# Reading an interface edit by edit: a three-helix binder on TerB

Our target is the tellurite resistance protein TerB from Myxococcota, possibly one domain of it. TerB proteins are associated with bacterial resistance to tellurite.

Target sequence: MDRRRSIHVMANNNDSGLRPQEVEVFARGLWYLATIDGEAEAREQALIREFLDEANSDLKWEEVTRGDFAPIEAATVLETTFLRRIFMKVAVALVHADGVYTDNERTAIGEFADVFGMSNADFGVIEQEGKRVGLATE

The binder is a minibinder of 89 residues, and we begin from this design.

Starting binder sequence: DEDFFDYFLPEDDDDDDDFRELVREFEEFFDELFEFFLDELAAIRRNGSPAYRRAVSFRLLRMLFIALMRQYRIFNRRYKARKAAAAAA

Predicted starting complex, target first:
């Protein structure tokens, strides 16, 4: 069951090599982070829509923005550390793009790390890389 | 690197050297791209108005996403090609 990981990533309807449910979790997870502090900016929505276009996904926007997503859902779909690490770096990049890495965003990133089972060492490396962007908080 | 040896230890051909090589190449690319993105973000945050910084940050983020998706596509095609070649041998 769990052996259907990235090694067995099959060609699907999109060019990304991600399964449709993996694309969905990426998009919904990024939207979760984009809205953690309230309304997402137009640029964040456009970025996620472009991600879906690049993945050749026909996922409806209303499914991306459904308010029932939680980080644990990402762990049930992204079954390998390979995909989980990709998501974590993408998530950190998103929260730093607007110039403010809030405590709510930091907590949400930590929740993803927890549900992915990332070691403190792995998570610390990603957090340390992100901290060099935060000039005032170091 | 603990990320590399973690969670997926399947009982089939998943542990072959070709797969590990492709994963390592992809992760090296992504790590370098991510470092570049963070370095450029840090540079622009020292200068410019908030509106300017936000616009440039999203251009960099867009570049990151596109490059990631293209590189993952390449990784997937190379993996499939190697699996097909192994099956034919």
């Amino acid at each position: 069951m769990d052996r259907r990981r990235s090694i067995h990533v099959m060609a699907n309807n999109n060019d990304s090599g991600l399964r449709p449910q993996e694309v969905e979790v990426f998009a919904r997870g990024l939207w979760y982070l984009a809205t953690i502090d309230g309304e997402a900016e137009a640029r964040e929505q456009a970025l996620i829509r472009e991600f879906l276009d690049e993945a050749n996904s026909d996922l409806k926007w209303e499914e991306v923005t459904r308010g029932d997503f939680a980080p644990i859902e990402a762990a049930t779909v992204l079954e390998t550390t390979f995909l989980r690490r990709i998501f974590m770096k993408v998530a950190v990049a998103l929260v730093h793009a607007d110039g403010v890495y809030t405590d709510n965003e930091r907590t949400a990133i930590g929740e993803f790390a927890d549900v992915f089972g990332m070691s403190n060492a792995d998570f610390g490396v990603i957090e340390q890389e992100g901290k060099r962007v935060g000039l005032a908080t170091e | 690197d603990e990320d590399f040896f973690d969670y997926f230890l399947p009982e089939d051909d998943d542990d072959d050297d070709d797969f590990r090589e492709l994963v390592r190449e992809f992760e090296e690319f992504f790590d370098e791209l991510f470092e570049f993105f963070l370095d450029e973000l840090a540079a622009i945050r020292r200068n410019g108005s908030p509106a300017y910084r936000r616009a440039v940050s999203f251009r960099l983020l867009r570049m990151l996403f596109i490059a990631l998706m293209r590189q993952y596509r390449i990784f997937n095609r190379r993996y499939k090609a190697r699996k097909a070649a192994a099956a034919a041998a």

Structures and outcomes here are all computed, not measured, so every binding effect I describe is a model's prediction.

Now the site. The target offers a largely helical surface with a greasy middle, including L47, F51, F82, I86, V90 and A93. Charged residues sit among and around these: E50, E54, R85, K89, E129 and R132. The binder answers mostly with its helices 2 and 3. Each design below changes the running best, and only an edit that improves on it is carried forward.

## 1. K80->R

The first edit is K80->R, near the end of the binder's helix 3. It may render the binder less potent at binding the target than the running best, by a plain predicted margin. K80 only grazes the target's V9, and R80 holds no lasting contact at all. Both side chains are positively charged, so charge does not account for the drop, and the contacts explain little of it. The starting design remains the running best.

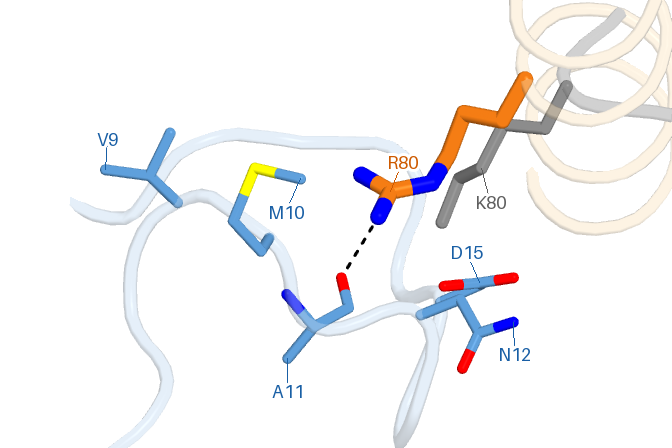
Close-up of K80->R, with the old side chain in gray, the new one in orange, and the target's V9, M10, A11, N12 and D15 in blue. The close-ups each come from a single predicted structure, whose polar contacts are dashed; a bond that most other predictions lack is treated as absent in the text.

## 2. E35->L

Next comes E35->L, in the middle of the binder's helix 2. The binder with this edit is predicted to outbind the running best, by a plain margin. E35 forms a salt bridge with the target's R132 but also sits close to the target's E129, another negative charge. L35 gives up the salt bridge and packs against both residues. Removing the clash of like charges probably helps. Nearby, the binder's F30 gains the target's V90, and A42 gains V133. E35->L is carried forward.

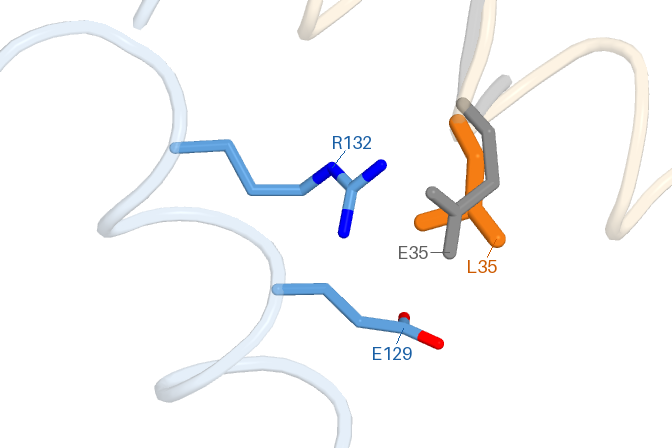
Close-up of E35->L beside the target's E129 and R132.

## 3. F34->M

One residue earlier on helix 2, the edit is F34->M. Once it is made, binding is expected to decrease relative to the running best, and by a large margin. F34 lies across the target's K89, V92, A93 and E129; M34 keeps only K89 and E129. The likely reason is the loss of a broad aromatic ring from a greasy patch. The binder's F30 also loses V90. The running best is still the design with E35->L.

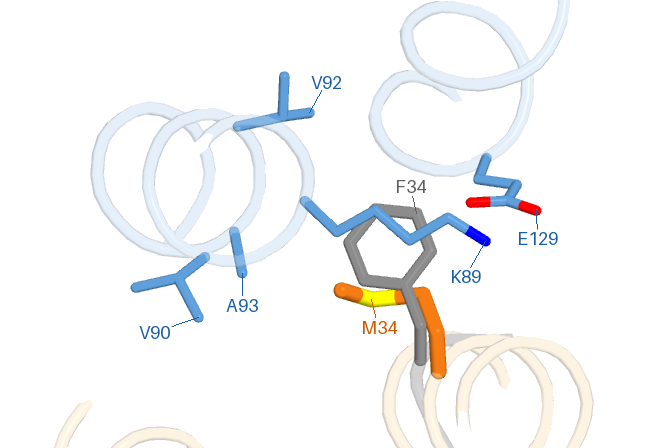
Close-up of F34->M with the target's K89, V90, V92, A93 and E129.

## 4. F30->L

One turn back along helix 2 is F30->L. With this edit in place, the target is predicted to be engaged worse than by the running best, a plain loss. F30 packs against the target's I86, K89 and V90. L30 holds I86 and K89 and touches R85, but no longer reaches V90. Leucine is greasy too, so the shortfall plausibly comes from its smaller size and missing ring. We keep F30.

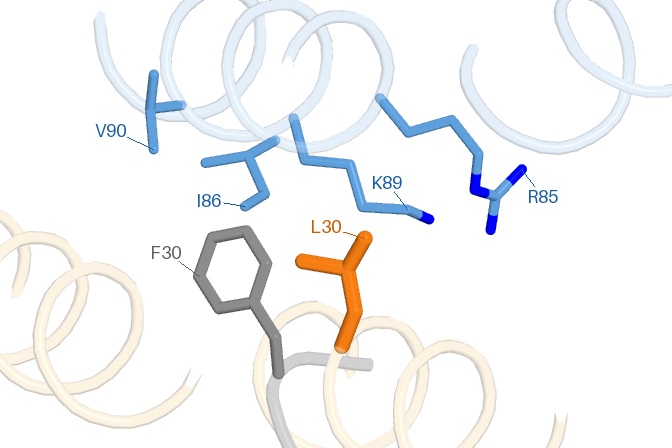
Close-up of F30->L with the target's R85, I86, K89 and V90.

## 5. E27->P with I66->F

This design has two edits: E27->P on helix 2 and I66->F on helix 3. Together they likely make a looser binder than the running best, with a large predicted loss. E27 packs on the target's F82 and pairs with the positive charge of R85; P27 does neither. F66, by contrast, gains packing on the target's E50, F51 and E54, where I66 had little contact. Proline also tends to disrupt a helix, which may outweigh that gain, but the pair leaves the blame unassigned. Neither edit is kept.

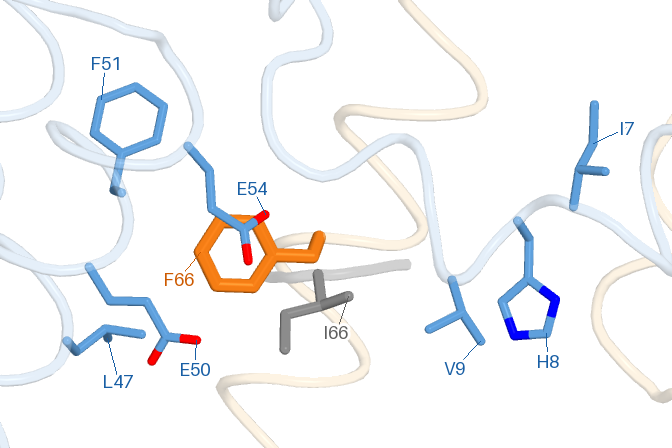
Close-up of I66->F with the target's I7, H8, V9, L47, E50, F51 and E54.

## 6. L64->F

L64->F enlarges a side chain on helix 3. Binding by this variant is predicted to resemble that of the running best. L64 lightly brushes the target's A93, while F64 packs on both V90 and A93. Elsewhere the binder's F30 loses V90, F34 loses A93, and S57 loses A97. The bulkier ring may simply trade new packing for old. With no gain, L64 stays.

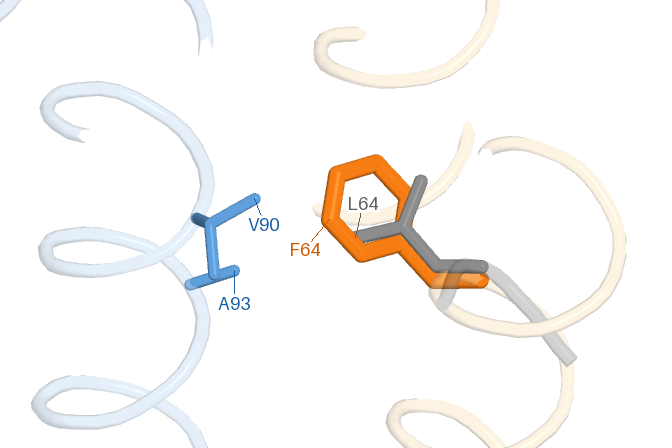
Close-up of L64->F with the target's V90 and A93.

## 7. F37->L

Back on helix 2, the edit is F37->L. It may render the binder far less potent at binding the target than the running best, as predicted. F37 packs on the target's A93, and L37 makes no lasting contact. Leucine is probably too small to fill the space that the ring occupied. The binder's L41 also loses its packing on the target's H96. F37 is retained.

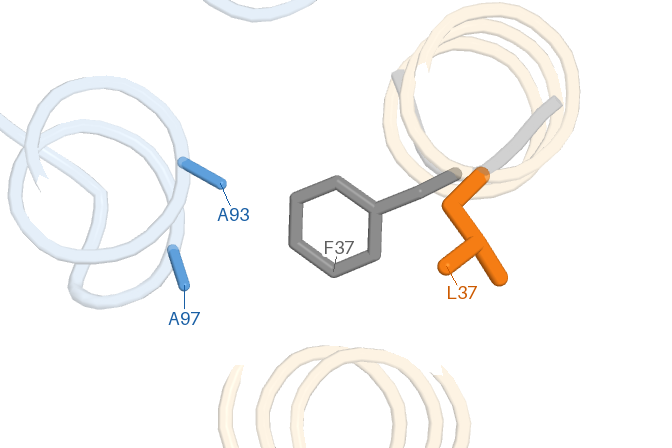
Close-up of F37->L with the target's A93 and A97.

## 8. L61->T with M69->L

Two helix 3 edits arrive together: L61->T and M69->L. The binder with both is predicted to outbind the running best, by a plain margin. T61 gives up packing on the target's L94 but keeps L47, A93 and A97, and its side chain adds a hydrogen bond to the backbone of A93. L69 keeps the target's F51, E54 and A55 while letting go of L18. The new hydrogen bond may contribute, though the pose also shifts, and nothing separates the two edits. Both are carried forward, alongside E35->L.

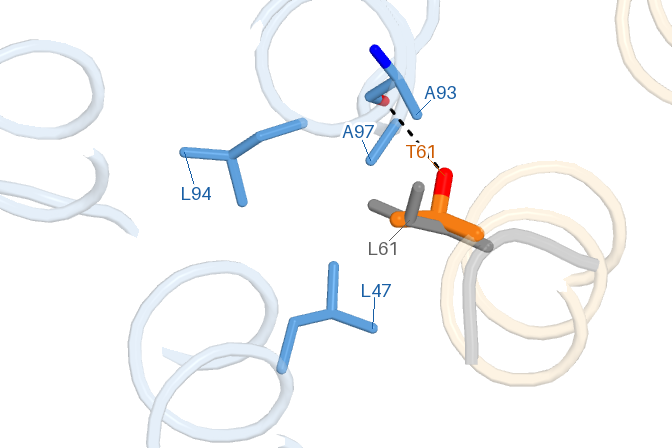
Close-up of L61->T with the target's L47, A93, L94 and A97.

## 9. L41->Q with I44->A

The next pair is L41->Q and I44->A, both on helix 2. Once they are made, binding is expected to decrease relative to the running best, by a large margin. L41 packs on the target's H96; Q41 has only faint contact with H96 and V133. I44 touches nothing on the target, and neither does A44. Putting a polar side chain where a greasy one packed is a plausible cost, but I44->A is not cleared. The running best is unchanged.

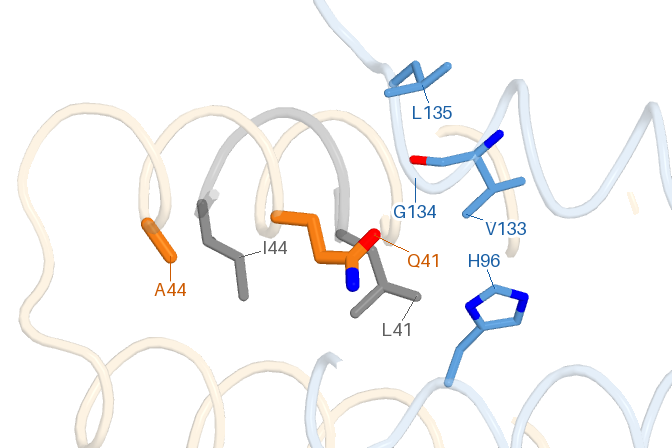
Close-up of L41->Q and I44->A with the target's H96, V133, G134 and L135.

## 10. D12->E with R53->F

Here D12->E, in a loop, is joined by R53->F on helix 3. With both in place, the target is predicted to be engaged far worse than by the running best. Position 12 has no target contact before or after. R53 has none either, but F53 packs on the target's G99. Meanwhile the pose shifts, and the binder's L41 loses H96, L64 loses A93, and T61 loses its hydrogen bond to A93. The bulky new ring may come at the expense of those contacts. Neither edit is kept.

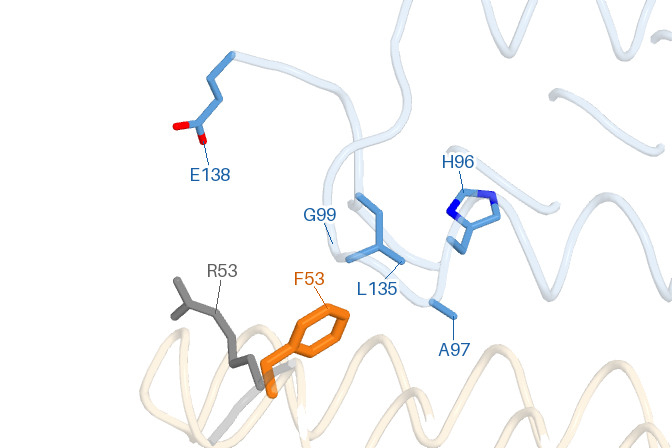
Close-up of R53->F with the target's H96, A97, G99, L135 and E138.

## 11. E27->M

We return to helix 2 with E27->M alone. It likely makes a much looser binder than the running best, in the model's view. E27 packs on the target's F82, and M27 packs on both F82 and R85, so contact is not what disappears. What does disappear is a negative charge near the positive R85, a reasonable suspect. That still leaves the size of the predicted loss only partly explained. E27 stays.

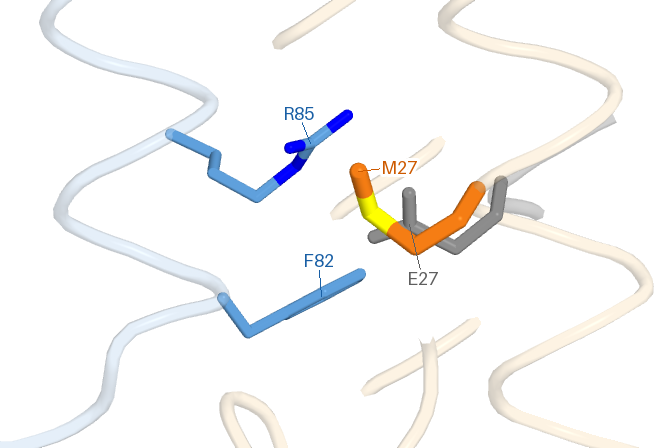
Close-up of E27->M with the target's F82 and R85.

## 12. F30->S with L35->A

Two helix 2 positions change again: F30->S and L35->A. Binding by this variant is predicted to trail that of the running best by a large margin. F30 packs on the target's I86 and K89; S30 has just a hydrogen bond to K89. L35 and A35 both have only marginal contact with E129. Swapping a large ring for a small polar group is the likelier cause, though the edits are not separated. Both are dropped.

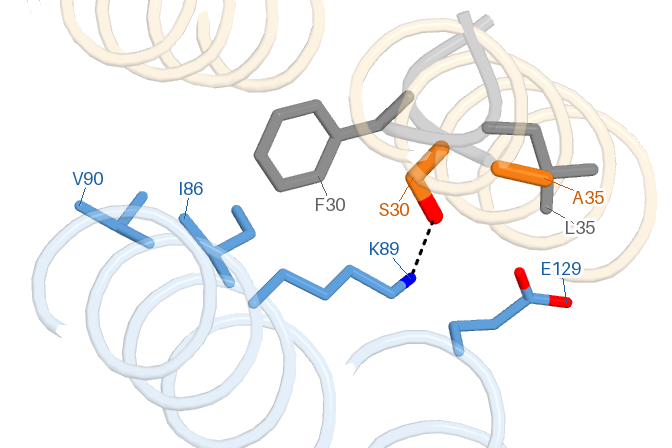
Close-up of F30->S and L35->A with the target's I86, K89, V90 and E129.

## 13. E27->M with S49->G

E27->M reappears, now with S49->G in a loop. The pair may render the binder far less potent at binding the target than the running best, again as predicted. This time the pose shifts, and M27 loses the target's F82 and only skims R85. Position 49 has no target contact either way. As before, the missing negative charge near R85 may matter, while any effect of S49->G stays hidden. The running best holds.

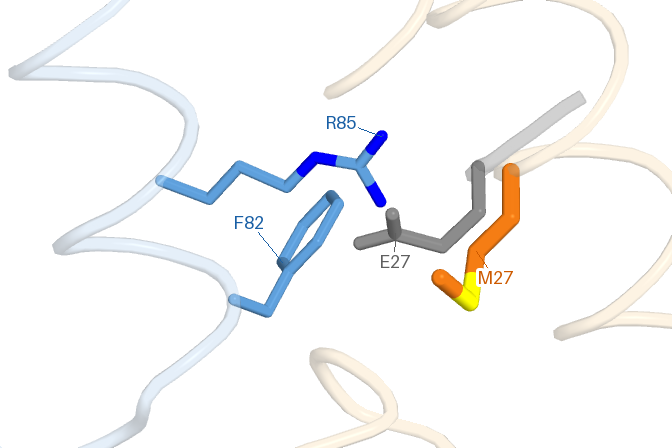
Close-up of E27->M, from the design that also carries S49->G, with the target's F82 and R85.

## 14. R53->L with L68->T

On helix 3, this design combines R53->L and L68->T. The binder with both is predicted to underperform the running best by a large margin. L68 packs on the target's I86, and T68 hardly meets it. Position 53 is without target contact in both versions. Threonine is smaller and more polar than leucine, which plausibly weakens the greasy contact, but R53->L could share the blame. Neither is carried forward.

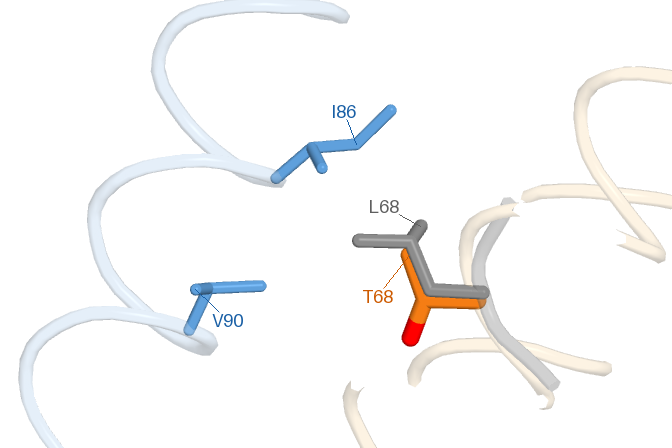
Close-up of L68->T with the target's I86 and V90.

## 15. E11->I with I66->T

Now a loop edit, E11->I, comes with I66->T on helix 3. Once both are made, binding is expected to stay level with the running best. E11 has no target contact; I11 packs on the target's E79 and shares a backbone-to-backbone hydrogen bond with it. Position 66 has slight contact at most, before and after. The pose shifts, and the binder's Y7 and F8 gain contacts while F26, L64 and F65 each lose one. Gains and losses may cancel. The running best stays as it is.

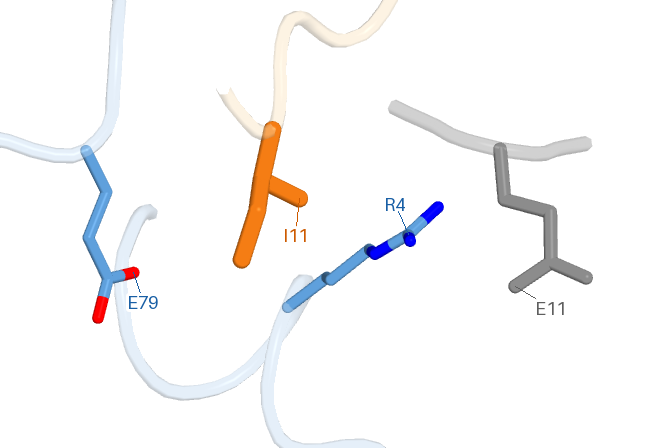
Close-up of E11->I with the target's R4 and E79, the old binder laid onto the new pose.

## 16. F26->Y with F65->L

This design changes two aromatic positions: F26->Y on helix 2 and F65->L on helix 3. With both in place, the target is predicted to be engaged far worse than by the running best. F26 packs on the target's F82 and I86, and Y26 keeps only F82. F65 reaches L30, L47, F51, V90 and L94, whereas L65 loses L30 and L94. Less greasy coverage is the probable reason, shared between the edits in unknown proportion. Both are set aside.

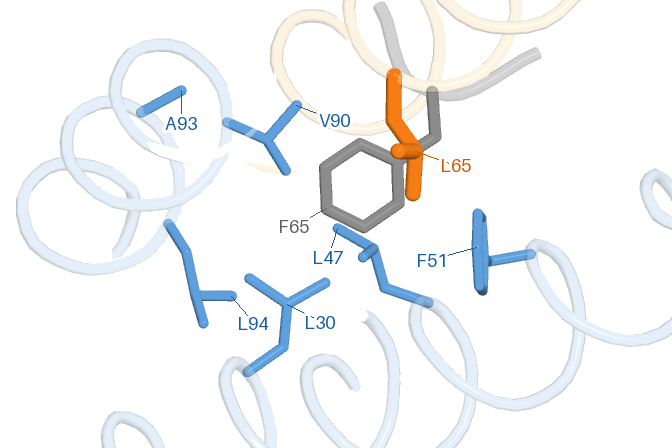
Close-up of F65->L with the target's L30, L47, F51, V90, A93 and L94.

## What this target wants from a binder

The overall best design therefore carries E35->L, L61->T and M69->L, and is predicted to bind far better than the starting design.

Final binder sequence: DEDFFDYFLPEDDDDDDDFRELVREFEEFFDELFLFFLDELAAIRRNGSPAYRRAVSFRLTRMLFIALLRQYRIFNRRYKARKAAAAAA

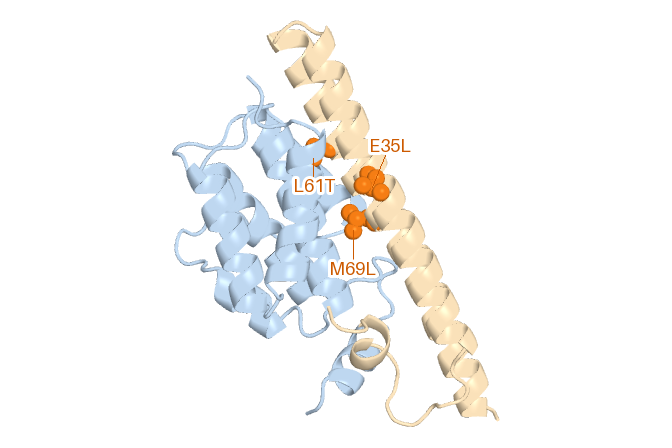
The whole final complex, target in pale blue and binder in pale orange, with the side chains that differ from the start shown as orange spheres.

The predictions favor large aromatic side chains at binder positions 30, 34 and 37, facing the target's I86, K89, V92 and A93. Leucine or methionine falls short there when tested alone. F26 and F65 look similar, but they were changed only together. Position 27 favors glutamate near the target's R85, since methionine alone costs a great deal.

Position 35 favors leucine over glutamate, beside the target's E129. On helix 3, T61 and L69 are favored as a pair, without separate credit. L41 and L68 appear to suit greasy contacts with the target's H96 and I86, though each was changed alongside another residue.

What to avoid, then, is shrinking the aromatic ridge on helix 2, placing a negative charge beside E129, or removing the one near R85. Added contact is no guarantee either: L64->F gains packing without a predicted benefit. The salt bridges from the binder's R62 to the target's E50, and from R70 and R73 to E54, persist in the final model, but no edit tests them.